# Side-chain replacements in a minibinder against a Megasphaera N-acetyltransferase

The target was an N-acetyltransferase from Megasphaera.

Target sequence: MNLQYSPNKIWIENEEGKTVGEVDFFQDEQGDYDIVHTEVDDSMRGQGAAGRLVQAAADYIRSTGHQTKASCSYASRWFMRHKDYSDVYLP

Starting binder sequence: DRLAAARASYRRILRLARRGEPSNAEILRLLAEEFERHFGHKRAYVARIRRDAAKPPSRRTLRRYLQFMLSQVEPGRTPSAELERELRELAQ

Predicted starting complex, target first:
Amino acid sequence: MNLQYSPNKIWIENEEGKTVGEVDFFQDEQGDYDIVHTEVDDSMRGQGAAGRLVQAAADYIRSTGHQTKASCSYASRWFMRHKDYSDVYLP
Amino acid sequence: DRLAAARASYRRILRLARRGEPSNAEILRLLAEEFERHFGHKRAYVARIRRDAAKPPSRRTLRRYLQFMLSQVEPGRTPSAELERELRELAQ
Repeated sequence: MNLQYSPNKIWIENEEGKTVGEVDFFQDEQGDYDIVHTEVDDSMRGQGAAGRLVQAAADYIRSTGHQTKASCSYASRWFMRHKDYSDVYLP
Repeated sequence: DRLAAARASYRRILRLARRGEPSNAEILRLLAEEFERHFGHKRAYVARIRRDAAKPPSRRTLRRYLQFMLSQVEPGRTPSAELERELRELAQ
């Protein structure tokens, strides 16, 4: 399962090239991010894909030297469970 | 297809934004309407765009929303050199 990266989206494609999971994040002009959407296709159930996508987004955002809000509820709960990312998360 | 319709809409809005008419807030509201039409299930993002449109956005903020929207319809693709220039000129 390979993650694909862009400045505003990380996603998973299946063998047919179809997107089956994604996390979307917006960066404002001050550099702060907001994780605004997390979505995983039913075909990916039981693989922890949503958590892996949010973690990948958090790691990417940390690498830029910026922080992120989590308007997406899944991502918000993920940060509450992963206190080792408190340096990245803007509650 | 729906992605092609979305791309056409976002490119049309980019052209309006570059002309400077209507206002930046109205442009962002138009963008929010088109985004909601094609990606309305992304509720938190729709809410964020509408919140930012309630106050006058800078041209740099407008560029960032347009860049994001275009990336949504062409995920993983590098924008063309012409599109990159148009987006840069918007923020000047």

All structures and effects described here were predicted by a structural model and have not been verified by measurement.

## Round 1: K42A/Q72P

Binder loop residue K42 formed salt bridges with target E22 and D24 and lay against H37, near the like-charged K9. Binder Q72, in helix 4, hydrogen-bonded to that same K9. Replacing them with alanine and proline was predicted to weaken binding greatly, and no reliable complex emerged. Lost charge pairing and a proline-distorted helix could each have contributed.

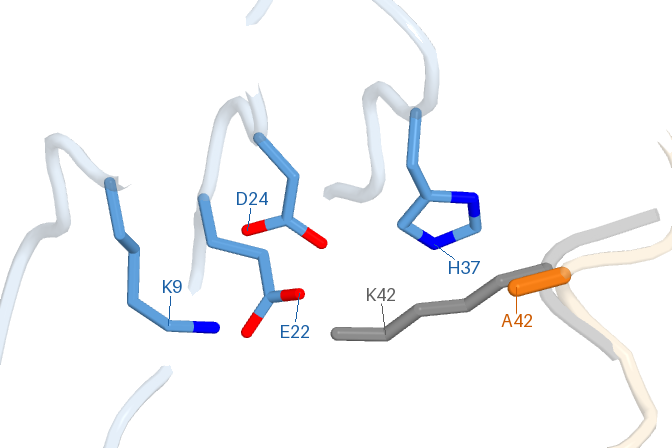
K42A overlaid on the parent pose, with the old side chain in gray, the new one in orange and target K9, E22, D24 and H37 in blue. In every panel, a dashed line is a polar contact in that particular model; the text counts only contacts that most of the models share.

## Round 2: R51W

R51, in binder helix 3, had no persistent contact with the target. With tryptophan there, the design ranked far worse and could not be placed with confidence. No direct contact accounted for this, although the bulky ring may have disturbed its neighbours.

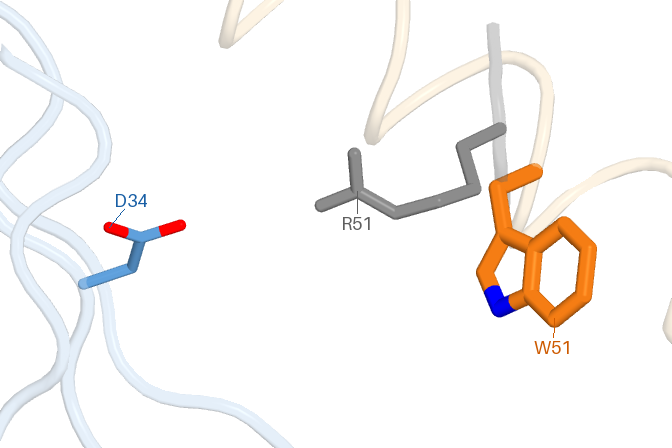
R51W shown with target D34.

## Round 3: R64K

Lysine replaced R64 of binder helix 4, which rested against target F26, D28 and E29. Predicted affinity decreased. The lysine still met F26 and D28 but no longer E29. Since the charge was conserved, side-chain shape or hydrogen-bonding geometry probably mattered here.

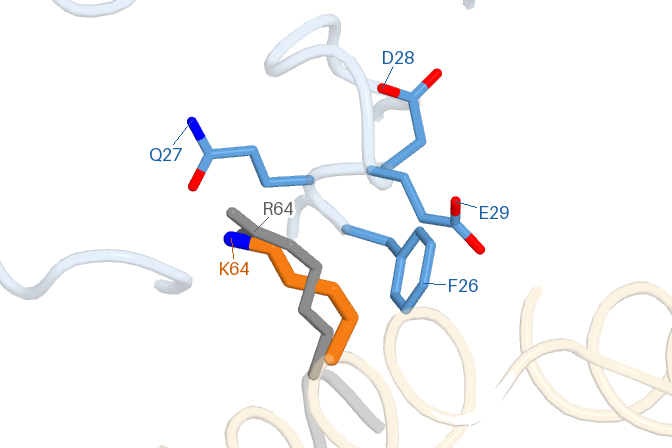
R64K with target F26, Q27, D28 and E29.

## Round 4: K42R/Y45N

This round changed binder K42, the partner of target E22 and D24, together with Y45 in helix 3, which covered target F26 and V36. The predicted effect was strongly negative, leaving no dependable binding mode. Arginine preserved the charge, while a small polar asparagine seemed ill suited to the hydrophobic patch, but neither replacement was tested alone.

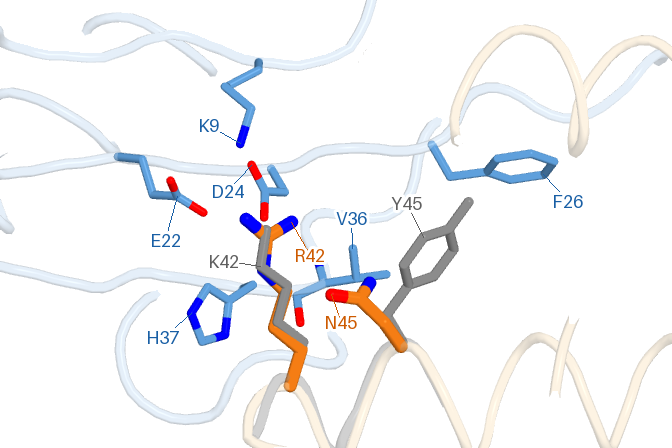
K42R/Y45N overlaid on the parent pose, with target K9, E22, D24, F26, V36 and H37.

## Round 5: S58R

Binder loop residue S58, hydrogen-bonded to target E29, became arginine. This was predicted to diminish binding. A salt bridge to E29 formed, but binder F68 lost its contact with target D24. Accommodating the longer side chain may have shifted the binder at a cost greater than the new charge pair repaid.

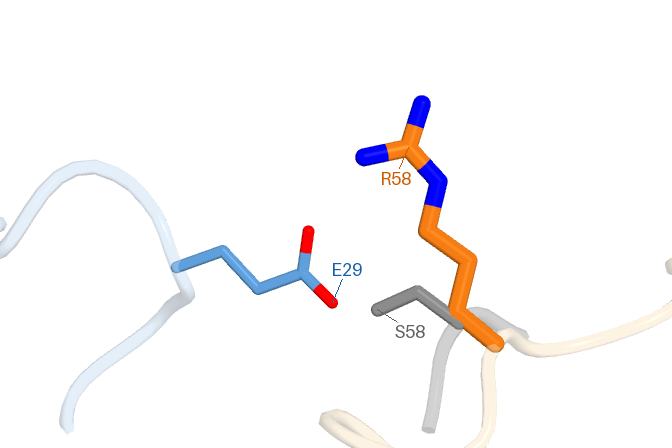
S58R with target E29.

## Round 6: S71D

The binder's S71, in helix 4, only grazed target N8 before its replacement by aspartate. Predicted affinity increased, and the variant became the parent sequence. D71 lay against target N8 and hydrogen-bonded to its backbone and to S6. Binder R64 and F68 also gained contacts with target Q27 and V36, respectively. The longer polar group probably anchored a loosely held edge of the interface.

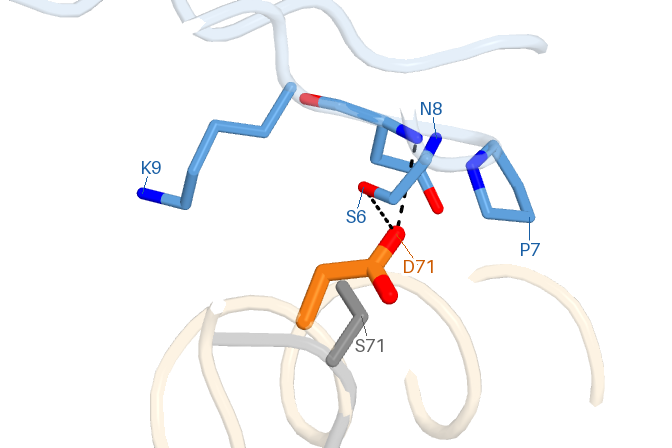
S71D with target S6, P7, N8 and K9.

## Round 7: Y65G/D71E

Two residues of binder helix 4 changed: Y65, which leaned on target F26, and D71, which engaged target S6 and N8. The pair ranked far worse than the parent sequence, and its placement was uncertain. Glycine removed an aromatic ring and may have loosened the helix, while glutamate may have overreached the hydrogen-bonding site.

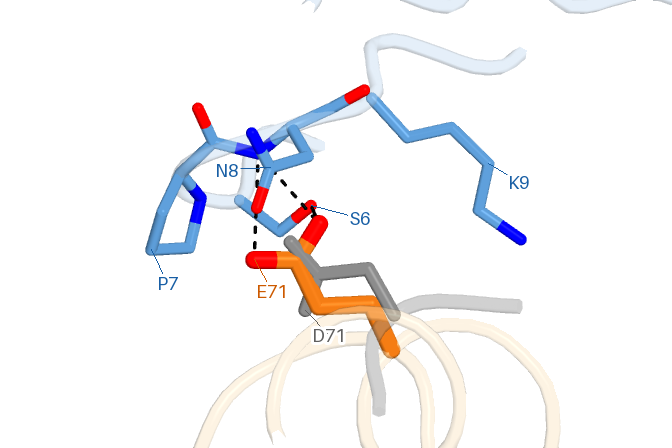
D71E with target S6, P7, N8 and K9.

## Round 8: K42P

Proline alone replaced binder K42, which had engaged target E22, D24 and H37. Binding was predicted to weaken sharply. P42 made no lasting target contact. Binder R43 picked up target H37 and a salt bridge to E39, but binder A44 and R64 lost target V36 and Q27, respectively. The neighbouring arginine apparently could not offset the missing salt bridges, and proline may also have reshaped the loop.

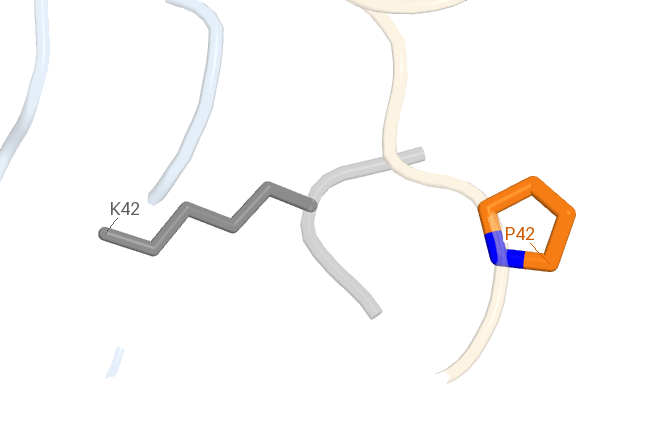
K42P with the parent binder overlaid on the new pose and no target residue close enough to draw.

## Round 9: R88E

R88, in binder helix 5, had no regular partner on the target. Reversing its charge was predicted to boost binding, and R88E joined S71D in the parent sequence. The glutamate had no partner either, so the contacts left the gain unexplained; an effect on the binder's own fold or charge balance was possible.

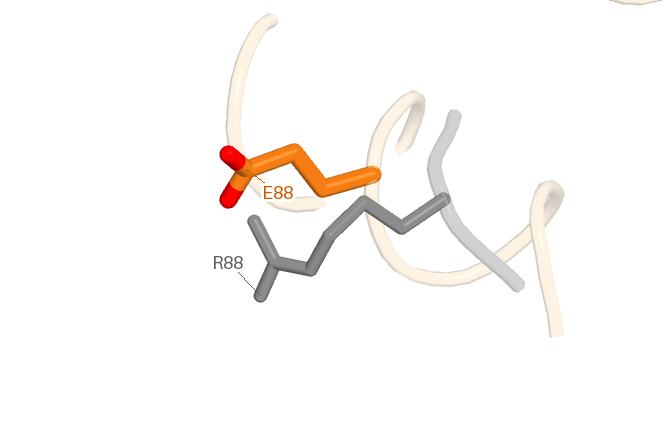
R88E, with no target residue close enough to draw.

## Round 10: R48N/F68L

R48, in binder helix 3, lay against target F26 and formed a salt bridge with D34. F68, in binder helix 4, nestled among target N8, D24, F25, F26 and V36. When both were replaced, predicted affinity decreased steeply and no trustworthy complex remained. Asparagine lacked the charge and reach of arginine, and leucine the broad face of phenylalanine; either could have been responsible.

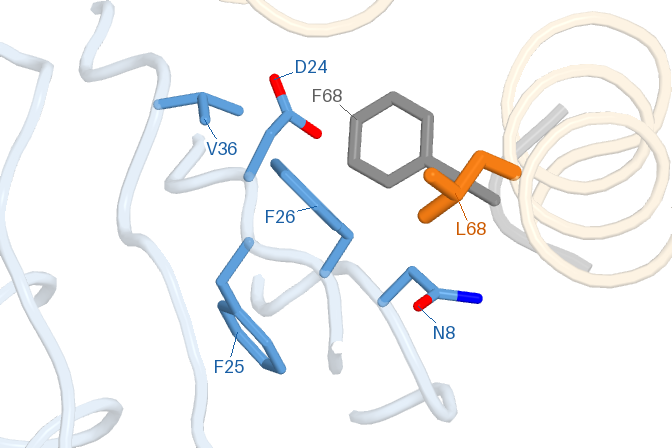
F68L with target N8, D24, F25, F26 and V36.

## Round 11: H41Q/F68D

Binder loop residue H41, lightly touching target H37 and E39, became glutamine, while F68, seated by target F26 and V36, became aspartate. The predicted effect was strongly negative, with no well-defined docking. A carboxylate on a partly hydrophobic surface beside target D24 was a plausible cause, though H41Q could also have contributed.

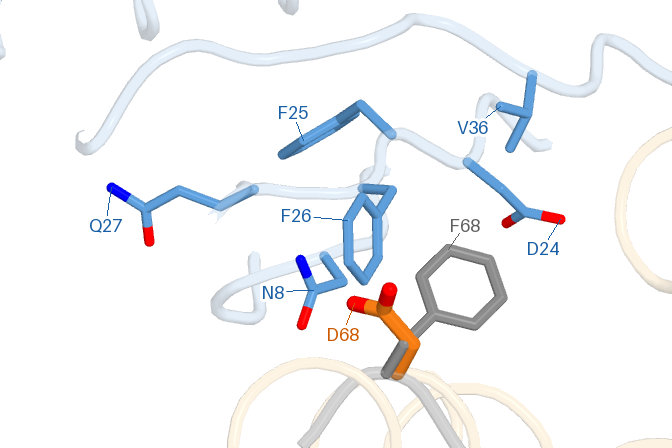
F68D overlaid on the parent pose, with target N8, D24, F25, F26, Q27 and V36.

## Round 12: D71S

Binder D71, which rested on target N8 and hydrogen-bonded to its backbone, reverted to serine. This ranked far worse. Serine again only brushed N8, supporting the inference that this position needed enough reach to bond with that stretch of the target.

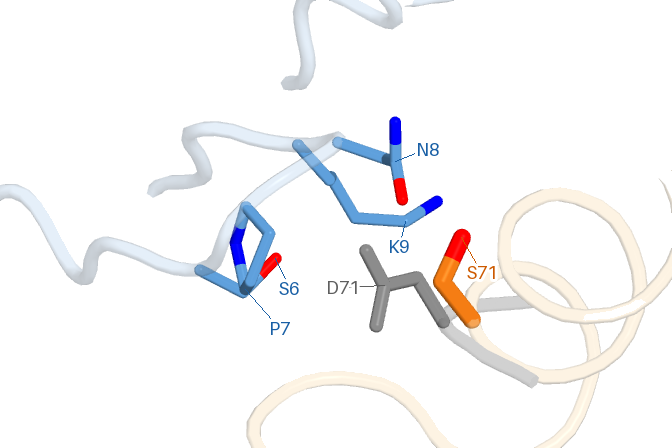
D71S with target S6, P7, N8 and K9.

## Round 13: H41T

Threonine replaced binder H41, which made glancing contact with target H37 and E39. The replacement was predicted to diminish binding greatly. T41 skimmed only H37, while binder R60 gained a salt bridge with target E29. These modest changes hardly explained so large a loss; the branched side chain may have altered the loop carrying binder K42.

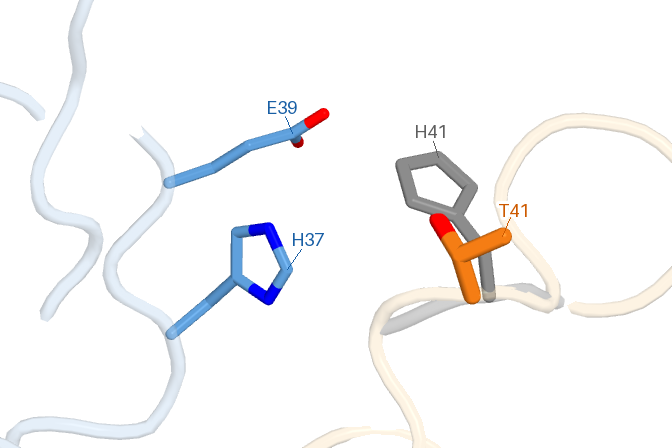
H41T with target H37 and E39.

## Round 14: D71H

Binder D71, bonded to the backbone of target N8, was next changed to histidine. Predicted affinity was essentially unchanged, and the parent sequence kept aspartate. H71 instead made a backbone hydrogen bond with target K9, suggesting that a polar attachment here mattered more than negative charge.

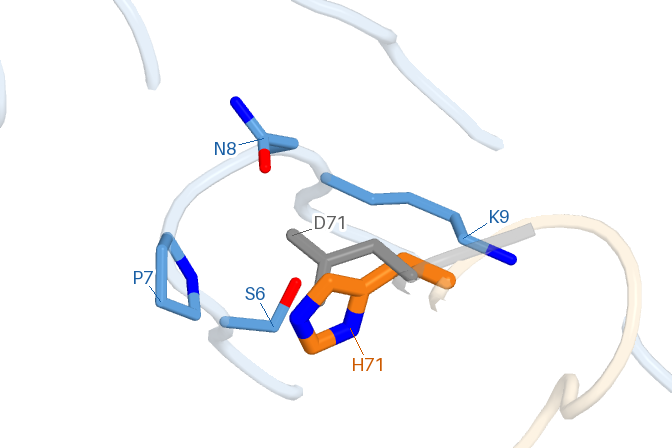
D71H with target S6, P7, N8 and K9.

## Round 15: Y45M

Methionine replaced Y45 of binder helix 3, which sat on target F26 and V36. This was predicted to strengthen binding and was carried forward. M45 kept both partners, and binder R64 regained contact with target E29. A flexible nonpolar chain probably fitted this patch more comfortably than the rigid phenol ring.

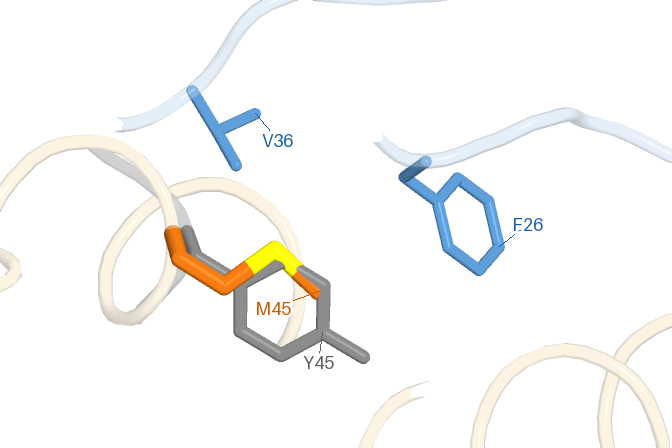
Y45M with target F26 and V36.

## Round 16: Y10F/R64N

Y10, in binder helix 1, had no stable target contact, whereas binder R64 touched target F26, D28 and E29 and hydrogen-bonded to Q27. The double replacement ranked better and became the parent sequence. F10 stayed out of the interface. N64 gave up target D28 and E29, kept F26 and bonded to the Q27 backbone. Binder Q67 gained a hydrogen bond to target N8, and binder P79 met target P7. The compact amide may have let helix 4 settle more favourably, but an internal effect of Y10F could not be excluded.

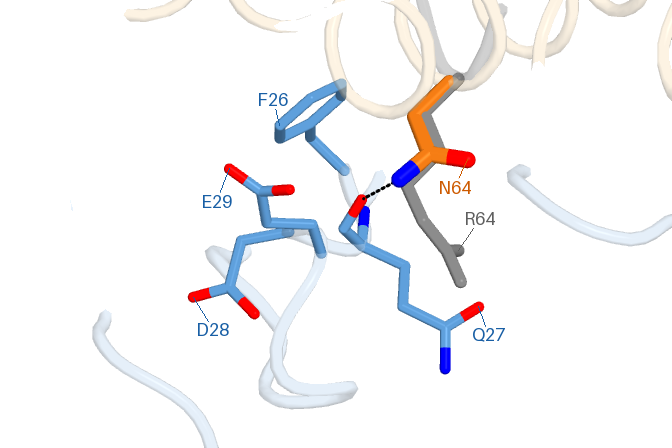
R64N with target F26, Q27, D28 and E29.

## Round 17: K42Y

Binder K42, still paired with target E22 and D24 and lying against H37, became tyrosine. The predicted effect was negative. Y42 hydrogen-bonded to E22 and contacted D24 and H37, but neutral contacts were probably a poor substitute for salt bridges. Although binder Q72 gained a hydrogen bond to target K9, binder Q67, D71 and P79 lost their respective links to target N8, S6 and P7.

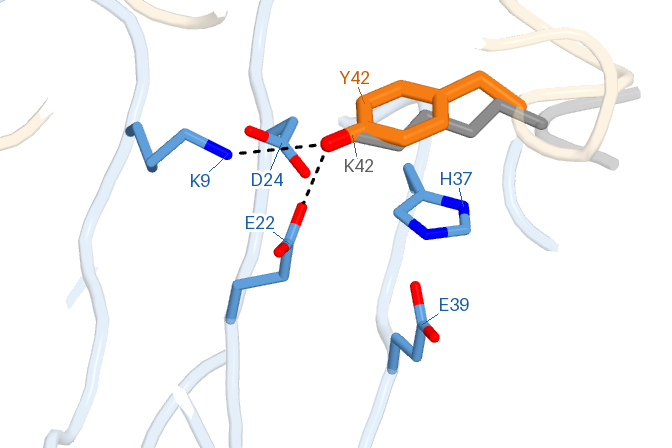
K42Y with target K9, E22, D24, H37 and E39.

## The final design

The best design came from round 16 and carried Y10F/Y45M/R64N/S71D/R88E. It ranked far better than the starting binder, and its interface was predicted with confidence.

Final binder sequence: DRLAAARASFRRILRLARRGEPSNAEILRLLAEEFERHFGHKRAMVARIRRDAAKPPSRRTLRNYLQFMLDQVEPGRTPSAELERELEELAQ

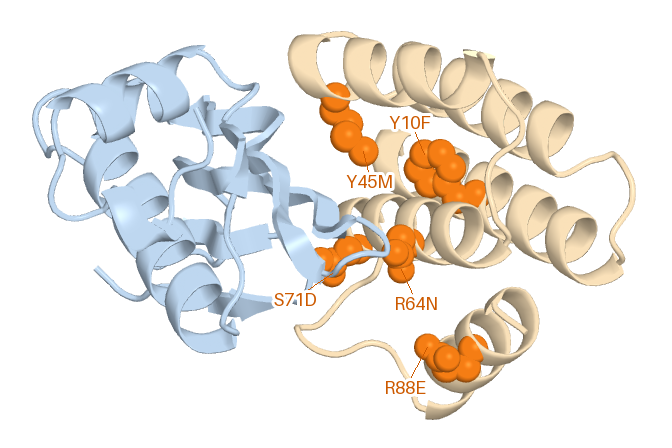
The whole final complex, with the target in pale blue, the binder in pale orange and side chains that differ from the start as orange spheres.

## What the predictions favoured

The predictions favoured a binder that covered target F26 and V36 with nonpolar side chains. Binder M45 and F68 reached both, supported by A44 and Y65, and methionine outranked tyrosine at position 45. Around this patch, binder K42 paired with target E22 and D24, and binder R48 with target D34. Evidence for a positive charge was clearest at position 42, where both neutral replacements tested alone lowered predicted affinity.

At the edges, polar side chains of suitable length were preferred. Binder position 71 did better with aspartate or histidine than with serine beside target N8. Binder H41 and S58 were best retained opposite target E39 and E29, respectively. Asparagine at binder position 64 bonded to the target Q27 backbone, though it was favoured only in a pair with Y10F, and binder E88 helped without a direct contact.

The single binder replacements to avoid were proline or tyrosine at 42, threonine at 41, tryptophan at 51, arginine at 58 and lysine at 64. Pairs that shrank R48, Y65 or F68, or put asparagine at 45 or proline at 72, were also strongly disfavoured, although the individual effects were not separated. An added salt bridge did not by itself ensure higher predicted affinity; the favoured designs kept the hydrophobic patch covered and the K42 charge pairs intact.